Engineer: The target is a peptidase A2 domain-containing protein from Candidatus Andersenbacteria. The site is a patch of strands and loops where aromatic and aliphatic side chains lie among glycines and polar groups. How does a helical binder cover the oily parts while satisfying the polar ones?

The target sequence is MVKGELEDNRPYITIPIRWGGRVQDIPALIDTGFDGDVRVSHEEAKYLNLITEHVQVLEFADGSAKDVPGSIGYSEFNGVVNLVNITILDGGATIGMGFLKKFNAILTINLKQKSVTIS

The starting binder, a 64-residue minibinder, is MKSIKEFIQDLAKELVPEVLDFSDEEIEDYVEDVLKNYKFKDDNLKDGVYYQVVALVKFWKKQQ

Structure prediction before any mutation:
């Protein structure tokens, strides 16, 4: 079980993201509307020395689309090791449904107790 | 054409049965030796592949 936090009723959890010999613990918004695995800023990508493996199309709520850099990393999280696809886009780190699926997550958000857990 | 992600996954899958009786340190050394058979455009890519293959092999071996 990994504990997160609620901030302004938004769920956050710290995840380790790795590439090469580098690791960064990243406080990330849990966004079930994001289908991907992980989104990190350009600053976080630079720190991890992430490669740009592909360009991915990211669709926004207004129907517009943008080509953004895609990369790869891995995480050891919730007792699971797996590769993660990384979207590089500024605006706050995020994990999505792809991440939750890859790490066999049961996400629990309890607004009465102000708790966020992944088990 | 195989992506880096697919290369890492495929290589880790191939190596797991070969290292079932290896220690963690022996796995690290073995993966390093296997990767000598490939050309990488820079050290960053090589290090990324190395650490990710090692992590997957160790984890998947434990699941056996």

Analyst: All structures here, and every gain or loss in binding, come from computation and have not been checked by measurement. The binder uses helices 1 and 3 to meet the target's Trp19, Tyr74, Leu83 and their neighbours. Each mutant is compared with the template, the best design so far.

Engineer: Take I4Q. In binder helix 1, Ile4 rests against target Glu53 and makes a backbone hydrogen bond to it.

Analyst: Predicted binding is greatly reduced, and the mutant has no reliable placement. Glutamine can still make backbone bonds, so the loss probably reflects the missing nonpolar side chain.

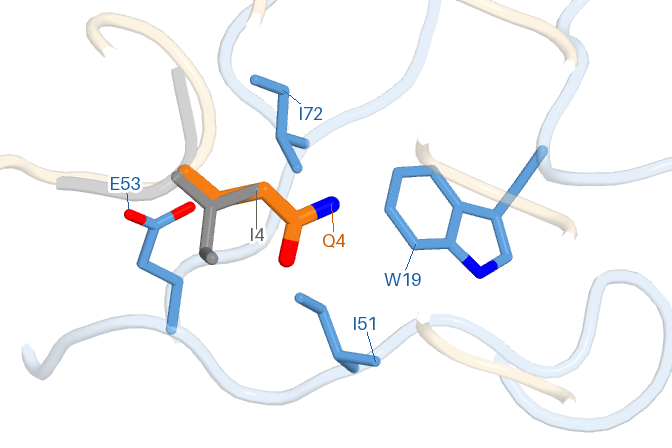
I4Q overlaid on the template's pose near target Trp19, Ile51, Glu53 and Ile72, with the old side chain gray, the new one orange and target residues blue. Here and below, any dashes link polar atoms that lie close in one sampled model; the description keeps to bonds found in a majority of the models.

Engineer: What about N44E, G48A and L56F, in helix 3? Asn44 hydrogen-bonds to target Trp19 and Asn49, Gly48 grazes target Trp19 and Gly20, and Leu56 lies on target Leu83.

Analyst: The set is predicted to be very harmful, leaving the binding mode uncertain. Glutamate lacks asparagine's hydrogen-bond donor and the other substitutions add bulk, but their effects cannot be separated.

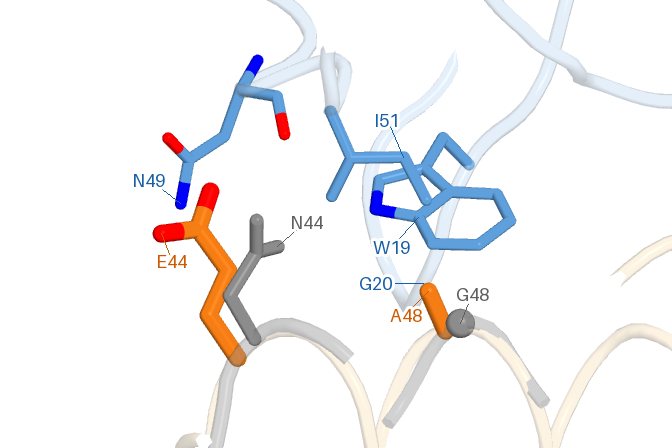
N44E and G48A overlaid on the template's pose by target Trp19, Gly20 and Asn49.

Engineer: And G48V, Q52Y and A55M? Besides Gly48, that changes Gln52, which contacts target Trp19, Gly73, Tyr74 and Leu83, and Ala55, which sits on target Tyr74.

Analyst: This mutant is far inferior by the score, with no trustworthy pose. Each side chain grows on the same helical face, so crowding is plausible.

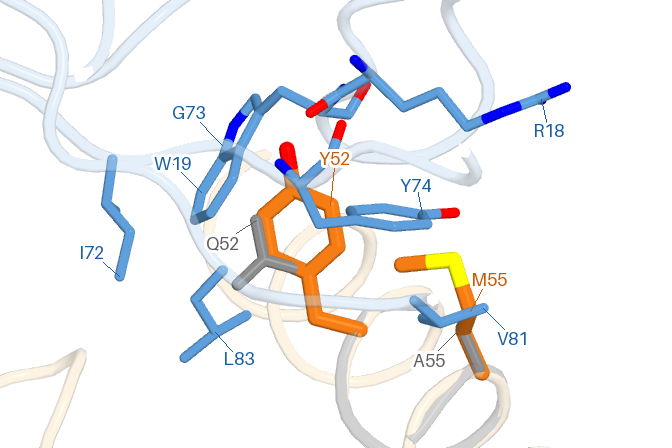
Q52Y and A55M overlaid on the template's pose near target Trp19, Tyr74 and Leu83.

Engineer: Binder Tyr51 lies over the target's Gly20 and Gly21 loop. What does Y51S do?

Analyst: It is expected to reduce affinity sharply, and no clear docking remains. Glycines expose flat backbone that a ring can cover, and serine is probably too short.

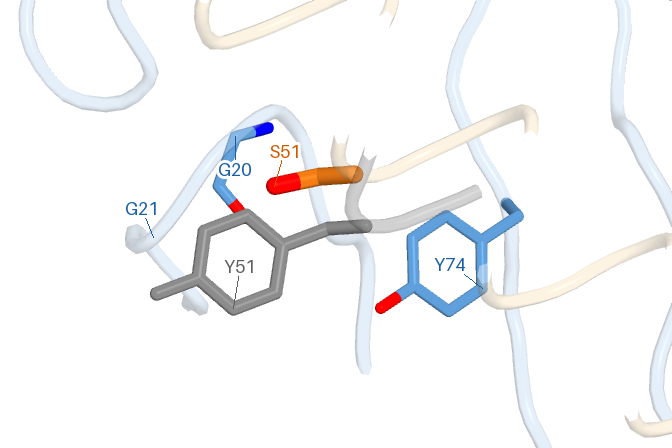
Y51S beside target Gly20, Gly21 and Tyr74.

Engineer: Consider K5A, E6Q and F59Y. Lys5 touches target Ile72 and is near target Lys102, Glu6 has no lasting contact, and Phe59 covers target Val80 and Val81.

Analyst: The modelled interaction gets stronger, and this mutant becomes the template. Ala5 only brushes target Glu53, Ile72 and Leu83, Gln6 stays off the target, and Tyr59 covers the same valines. Relief of repulsion between the lysines may contribute, though no substitution is isolated.

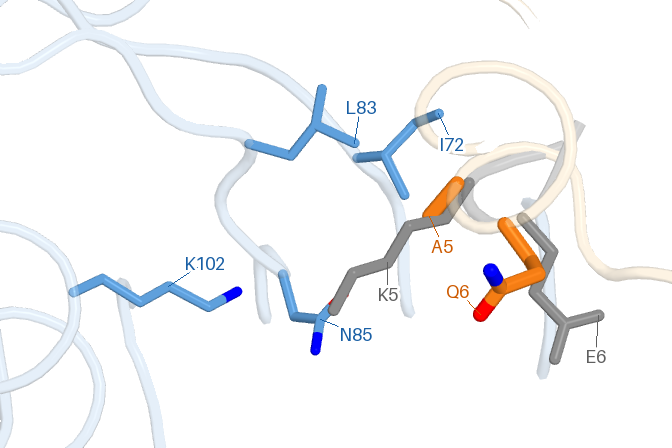
K5A and E6Q with target Ile72, Leu83, Asn85 and Lys102.

Engineer: Trp60, in binder helix 3, makes no steady contact with the target. How does W60R fare?

Analyst: Predicted binding is reduced. Arg60 makes no steady contact either, so the interface does not explain the result.

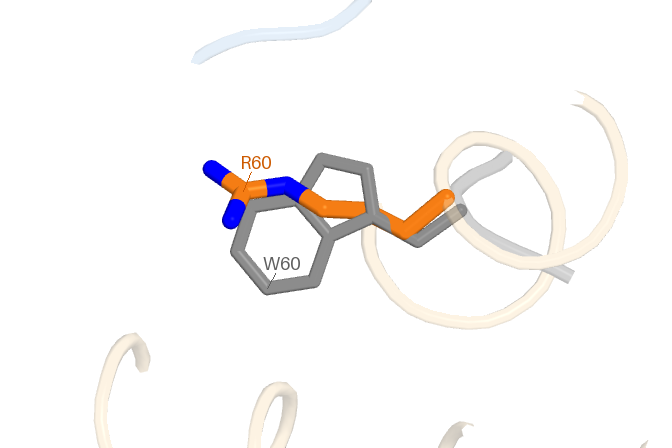
W60R, with no target residue close enough to draw.

Engineer: Y51H puts a different ring in place of the tyrosine over the target's glycine loop.

Analyst: That is predicted to be very harmful, and the complex is poorly defined. Histidine is smaller and more polar, so, like serine, it may cover the loop inadequately.

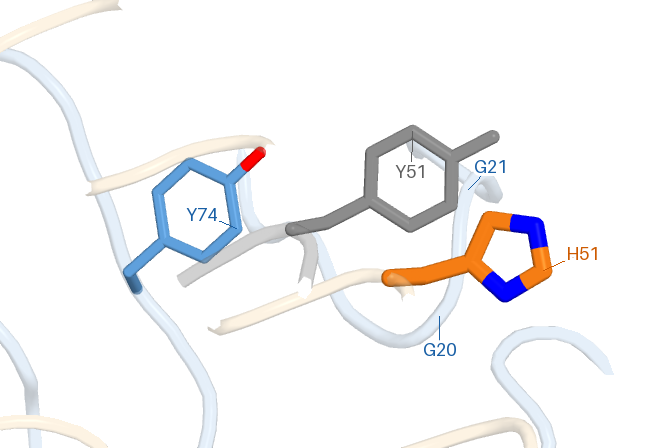
Y51H near target Gly20, Gly21 and Tyr74.

Engineer: What of G48K, where the binder's glycine just reaches target Trp19 and Gly20?

Analyst: The modelled interaction gets much weaker, with no dependable pose. The helix probably passes too close to the target here to fit a lysine.

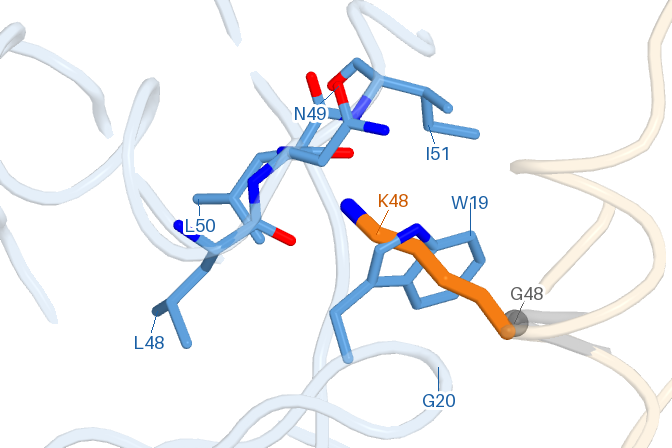
G48K overlaid on the template's pose by target Trp19, Gly20 and Ile51.

Engineer: Ile8, in binder helix 1, leans on target Leu83. What happens with I8H?

Analyst: It is expected to reduce affinity greatly, and the binder's position becomes uncertain. A polar ring is likely a poor partner for this hydrophobic surface.

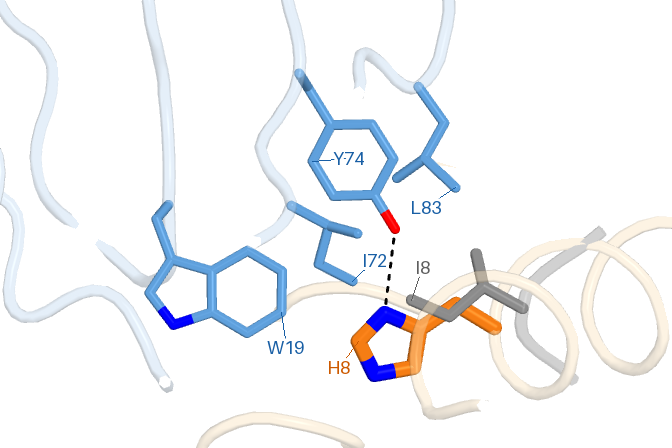
I8H among target Trp19, Ile72, Tyr74 and Leu83.

Engineer: Now S3Y, I8D and Y51T. Ser3, in a binder loop, skims target Glu53, while Ile8 meets target Leu83 and Tyr51 the glycine loop.

Analyst: Predicted binding is much reduced, without a convincing pose. The losses fit the earlier single substitutions at positions 8 and 51, but this mutant cannot apportion the blame.

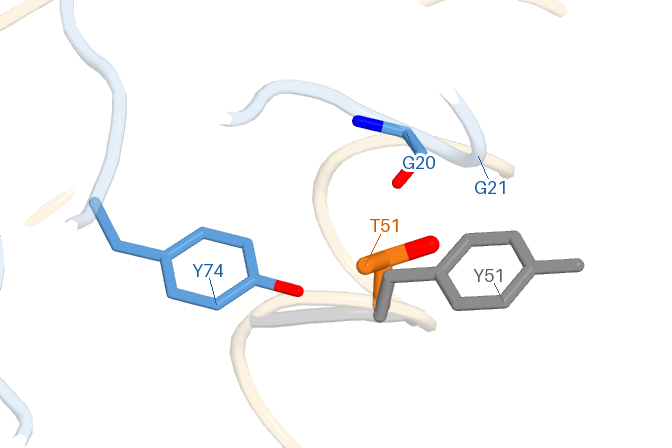
Y51T overlaid on the template's pose near target Gly20, Gly21 and Tyr74.

Engineer: Binder Leu45, in helix 3, presses on target Trp19. And with L45V?

Analyst: The substitution is predicted to be helpful and joins the template. Val45 contacts target Ile51 instead. The shorter side chain may settle more easily in this version of the interface.

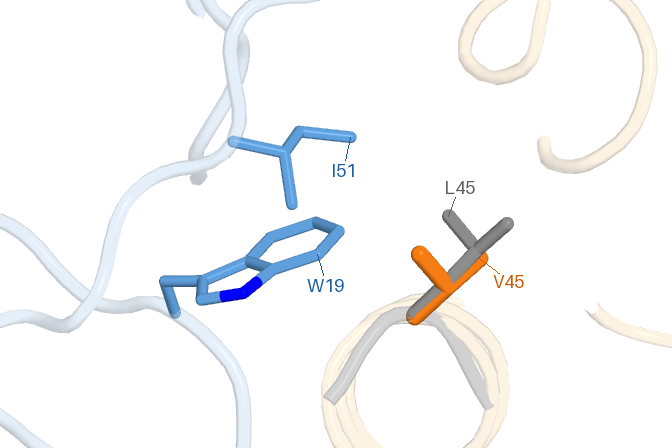
L45V with target Trp19 and Ile51.

Engineer: How about Q9R, G48M and Y59Q? Gln9 touches target Leu83, Gly48 is beside target Trp19 and Gly20, and Tyr59 lies on target Val80 and Val81.

Analyst: By the score it is far inferior, and no pose is credible. Added charge, bulk at position 48 or the lost ring could each be responsible.

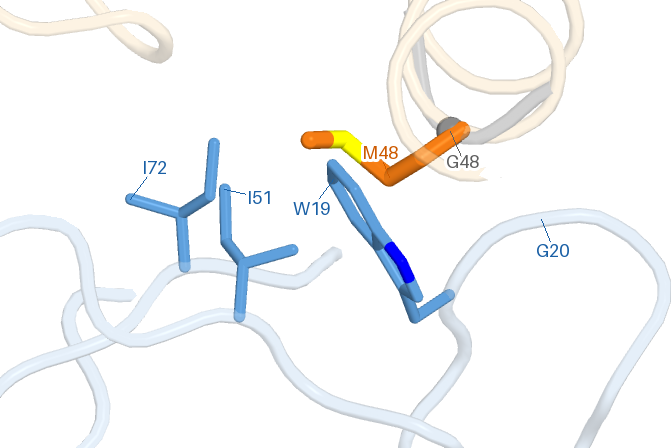
G48M overlaid on the template's pose by target Trp19, Gly20, Ile51 and Ile72.

Engineer: Q52S shortens the binder glutamine that reaches target Trp19, Gly73, Tyr74 and Leu83.

Analyst: This is expected to enhance affinity greatly, and the template takes it on. Ser52 contacts just Tyr74, but binder Ala5 gains target Ile72, Ile8 gains target Trp19, and Tyr51 gains target Tyr74. Meanwhile Ile4 loses target Ile72 and Val45 loosens from target Ile51. Glutamine may have been a spacer, and serine seems to let its neighbours seat better.

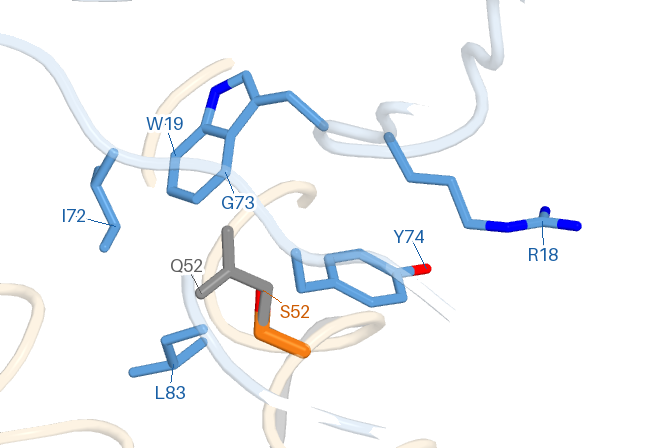
Q52S among target Trp19, Gly73, Tyr74 and Leu83.

Engineer: Take N44T, A55E and L56Y. Asn44 bonds to target Trp19 and Asn49, Ala55 sits on target Tyr74, and Leu56 now touches target Val81 and Leu83.

Analyst: The modelled interaction gets far weaker. Tyr56 keeps those contacts and adds hydrogen bonds to target Asn82 and the Leu83 backbone, and Glu55 stays on Tyr74. However, Thr44 trades the asparagine's bonds for contact with target Ile51, which Val45 also reaches, and Ile8 leaves target Trp19. The new bonds apparently cannot offset those losses or a charge beside the ring.

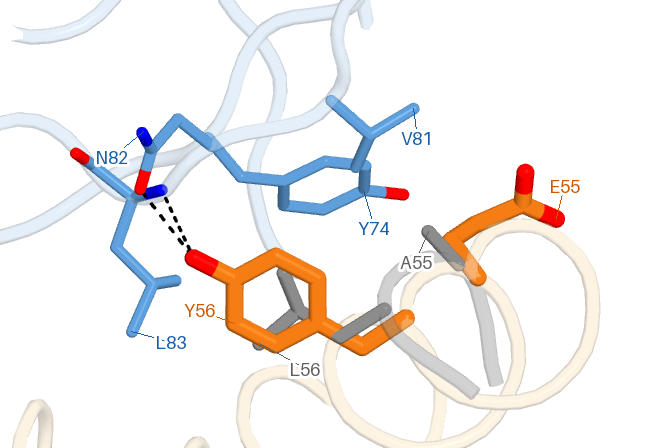
L56Y and A55E with target Tyr74, Val81, Asn82 and Leu83.

Engineer: Binder Val45 now only brushes target Trp19 and Ile51. What does the reversion V45L give?

Analyst: Predicted binding is essentially unchanged, so valine stays. Leu45 touches the same residues as lightly, and binder Ile4 gains contact with target Glu53. Valine's earlier advantage seems to depend on context, perhaps fading once Ser52 is present.

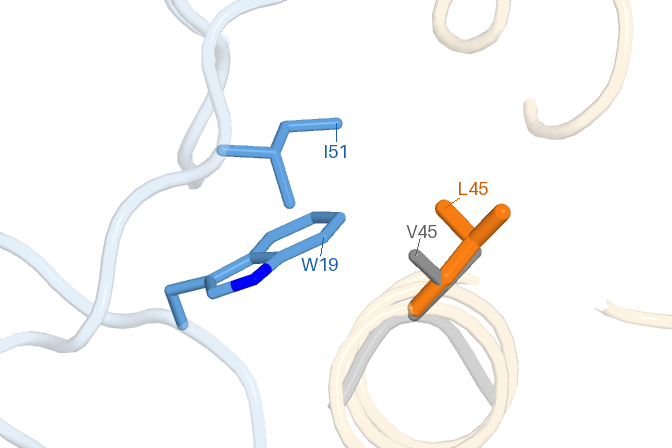
V45L beside target Trp19 and Ile51.

Engineer: And V45W, replacing that same lightly touching valine?

Analyst: It is predicted to be harmless, with no clear gain, and the template stands. Trp45 lies on target Ile51, and binder Ile4 picks up target Trp19, Ile51 and Glu53, while Ala5 loses target Ile72. This position probably has room to spare.

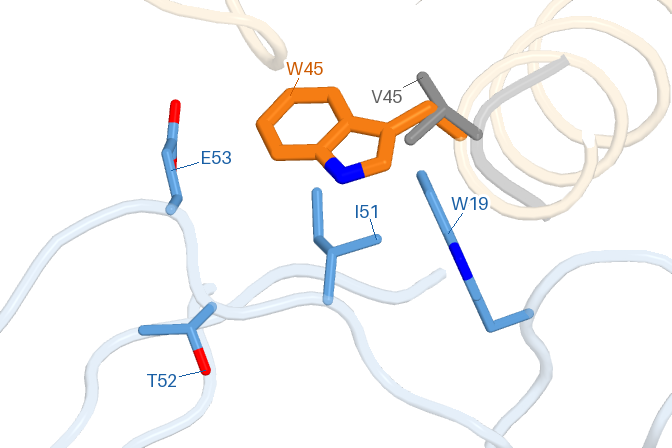
V45W near target Trp19, Ile51 and Glu53.

Engineer: G48F puts a ring where the binder's glycine skirts target Trp19 and Gly20.

Analyst: Predicted binding is severely reduced, with no settled pose. As the uncharged phenylalanine fares like lysine, size is the likelier problem.

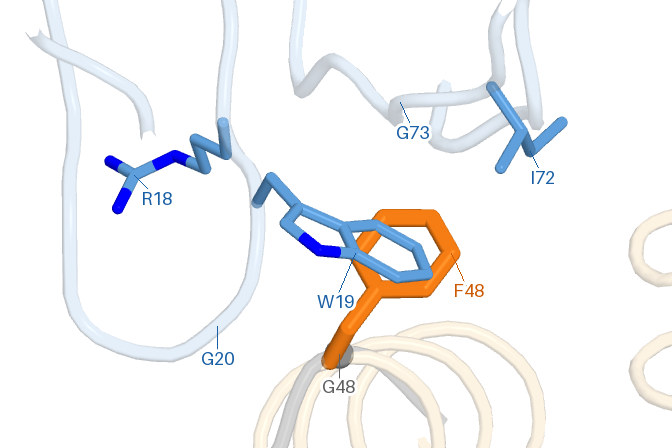
G48F overlaid on the template's pose near target Trp19, Gly20 and Ile72.

Engineer: What about A5H, Q9L and N44H? Ala5 contacts target Ile72 and makes a backbone bond to target Glu53, Gln9 meets target Leu83, and Asn44 bonds to target Trp19 and Asn49.

Analyst: The combination is expected to reduce affinity. His5 keeps alanine's contacts, reaches Leu83 and bonds to target Asn85, while Leu9 stays on Leu83. His44 holds Asn49 but loses the bond to Trp19, a possible cause that is not isolated here.

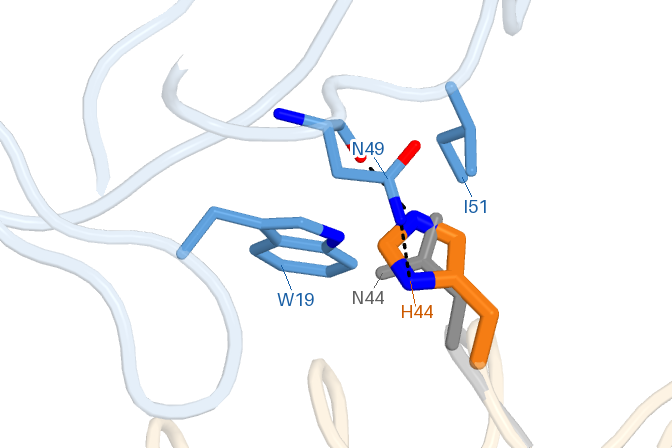
N44H with target Trp19, Asn49 and Ile51.

Engineer: And G48M by itself, at the glycine next to target Trp19 and Gly20?

Analyst: It is predicted to be very harmful. Met48 does reach target Trp19 and Ile72, but packing is lost between binder Ile8 and Trp19, binder Asn44 and target Asn49, and binder Ser52 and target Tyr74. Methionine appears to wedge the surfaces apart.

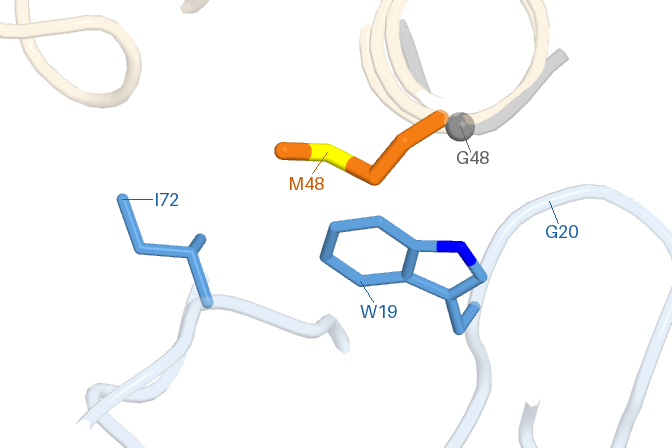
G48M beside target Trp19, Gly20 and Ile72.

Engineer: Which design comes out best overall?

Analyst: The one carrying K5A, E6Q, L45V, Q52S and F59Y. It is far superior to the start by the score, and its predicted interface is confident.

Its sequence is MKSIAQFIQDLAKELVPEVLDFSDEEIEDYVEDVLKNYKFKDDNVKDGVYYSVVALVKYWKKQQ

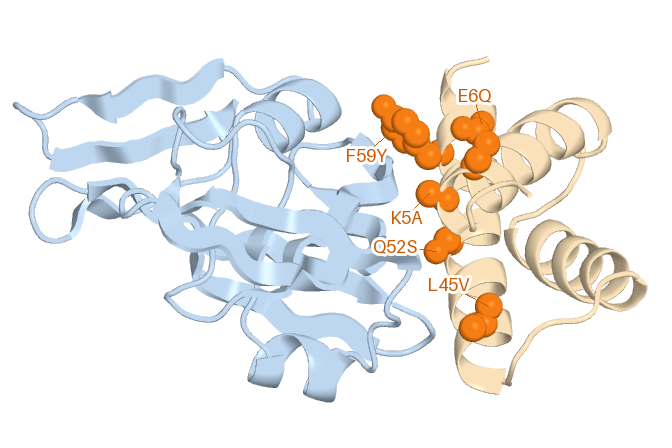
The final complex, with the target pale blue, the binder pale orange and side chains that differ from the start as orange spheres.

Engineer: So what does this target want from a binder?

Analyst: The predictions favor a close, largely hydrophobic fit. In binder helix 1, that means Ile4 and Ala5 making backbone bonds to target Glu53, and Ile8 against target Trp19 and Leu83. In helix 3, they favor glycine at 48, serine at 52 and tyrosine at 51, spanning the target's glycine loop and Tyr74. Asn44 bonds to target Trp19 and Asn49, Ala55 meets Tyr74, and Leu56 and Tyr59 cover the patch formed by target Val80, Val81 and Leu83, though these positions are varied only in combinations. Position 45 accepts several hydrophobic sizes.

They disfavor bulk at 48, polar replacements at 4 and 8, smaller residues at 51, arginine for Trp60, and possibly positive charge near target Lys102. An added contact appears to be worth little if it displaces the neighbouring ones.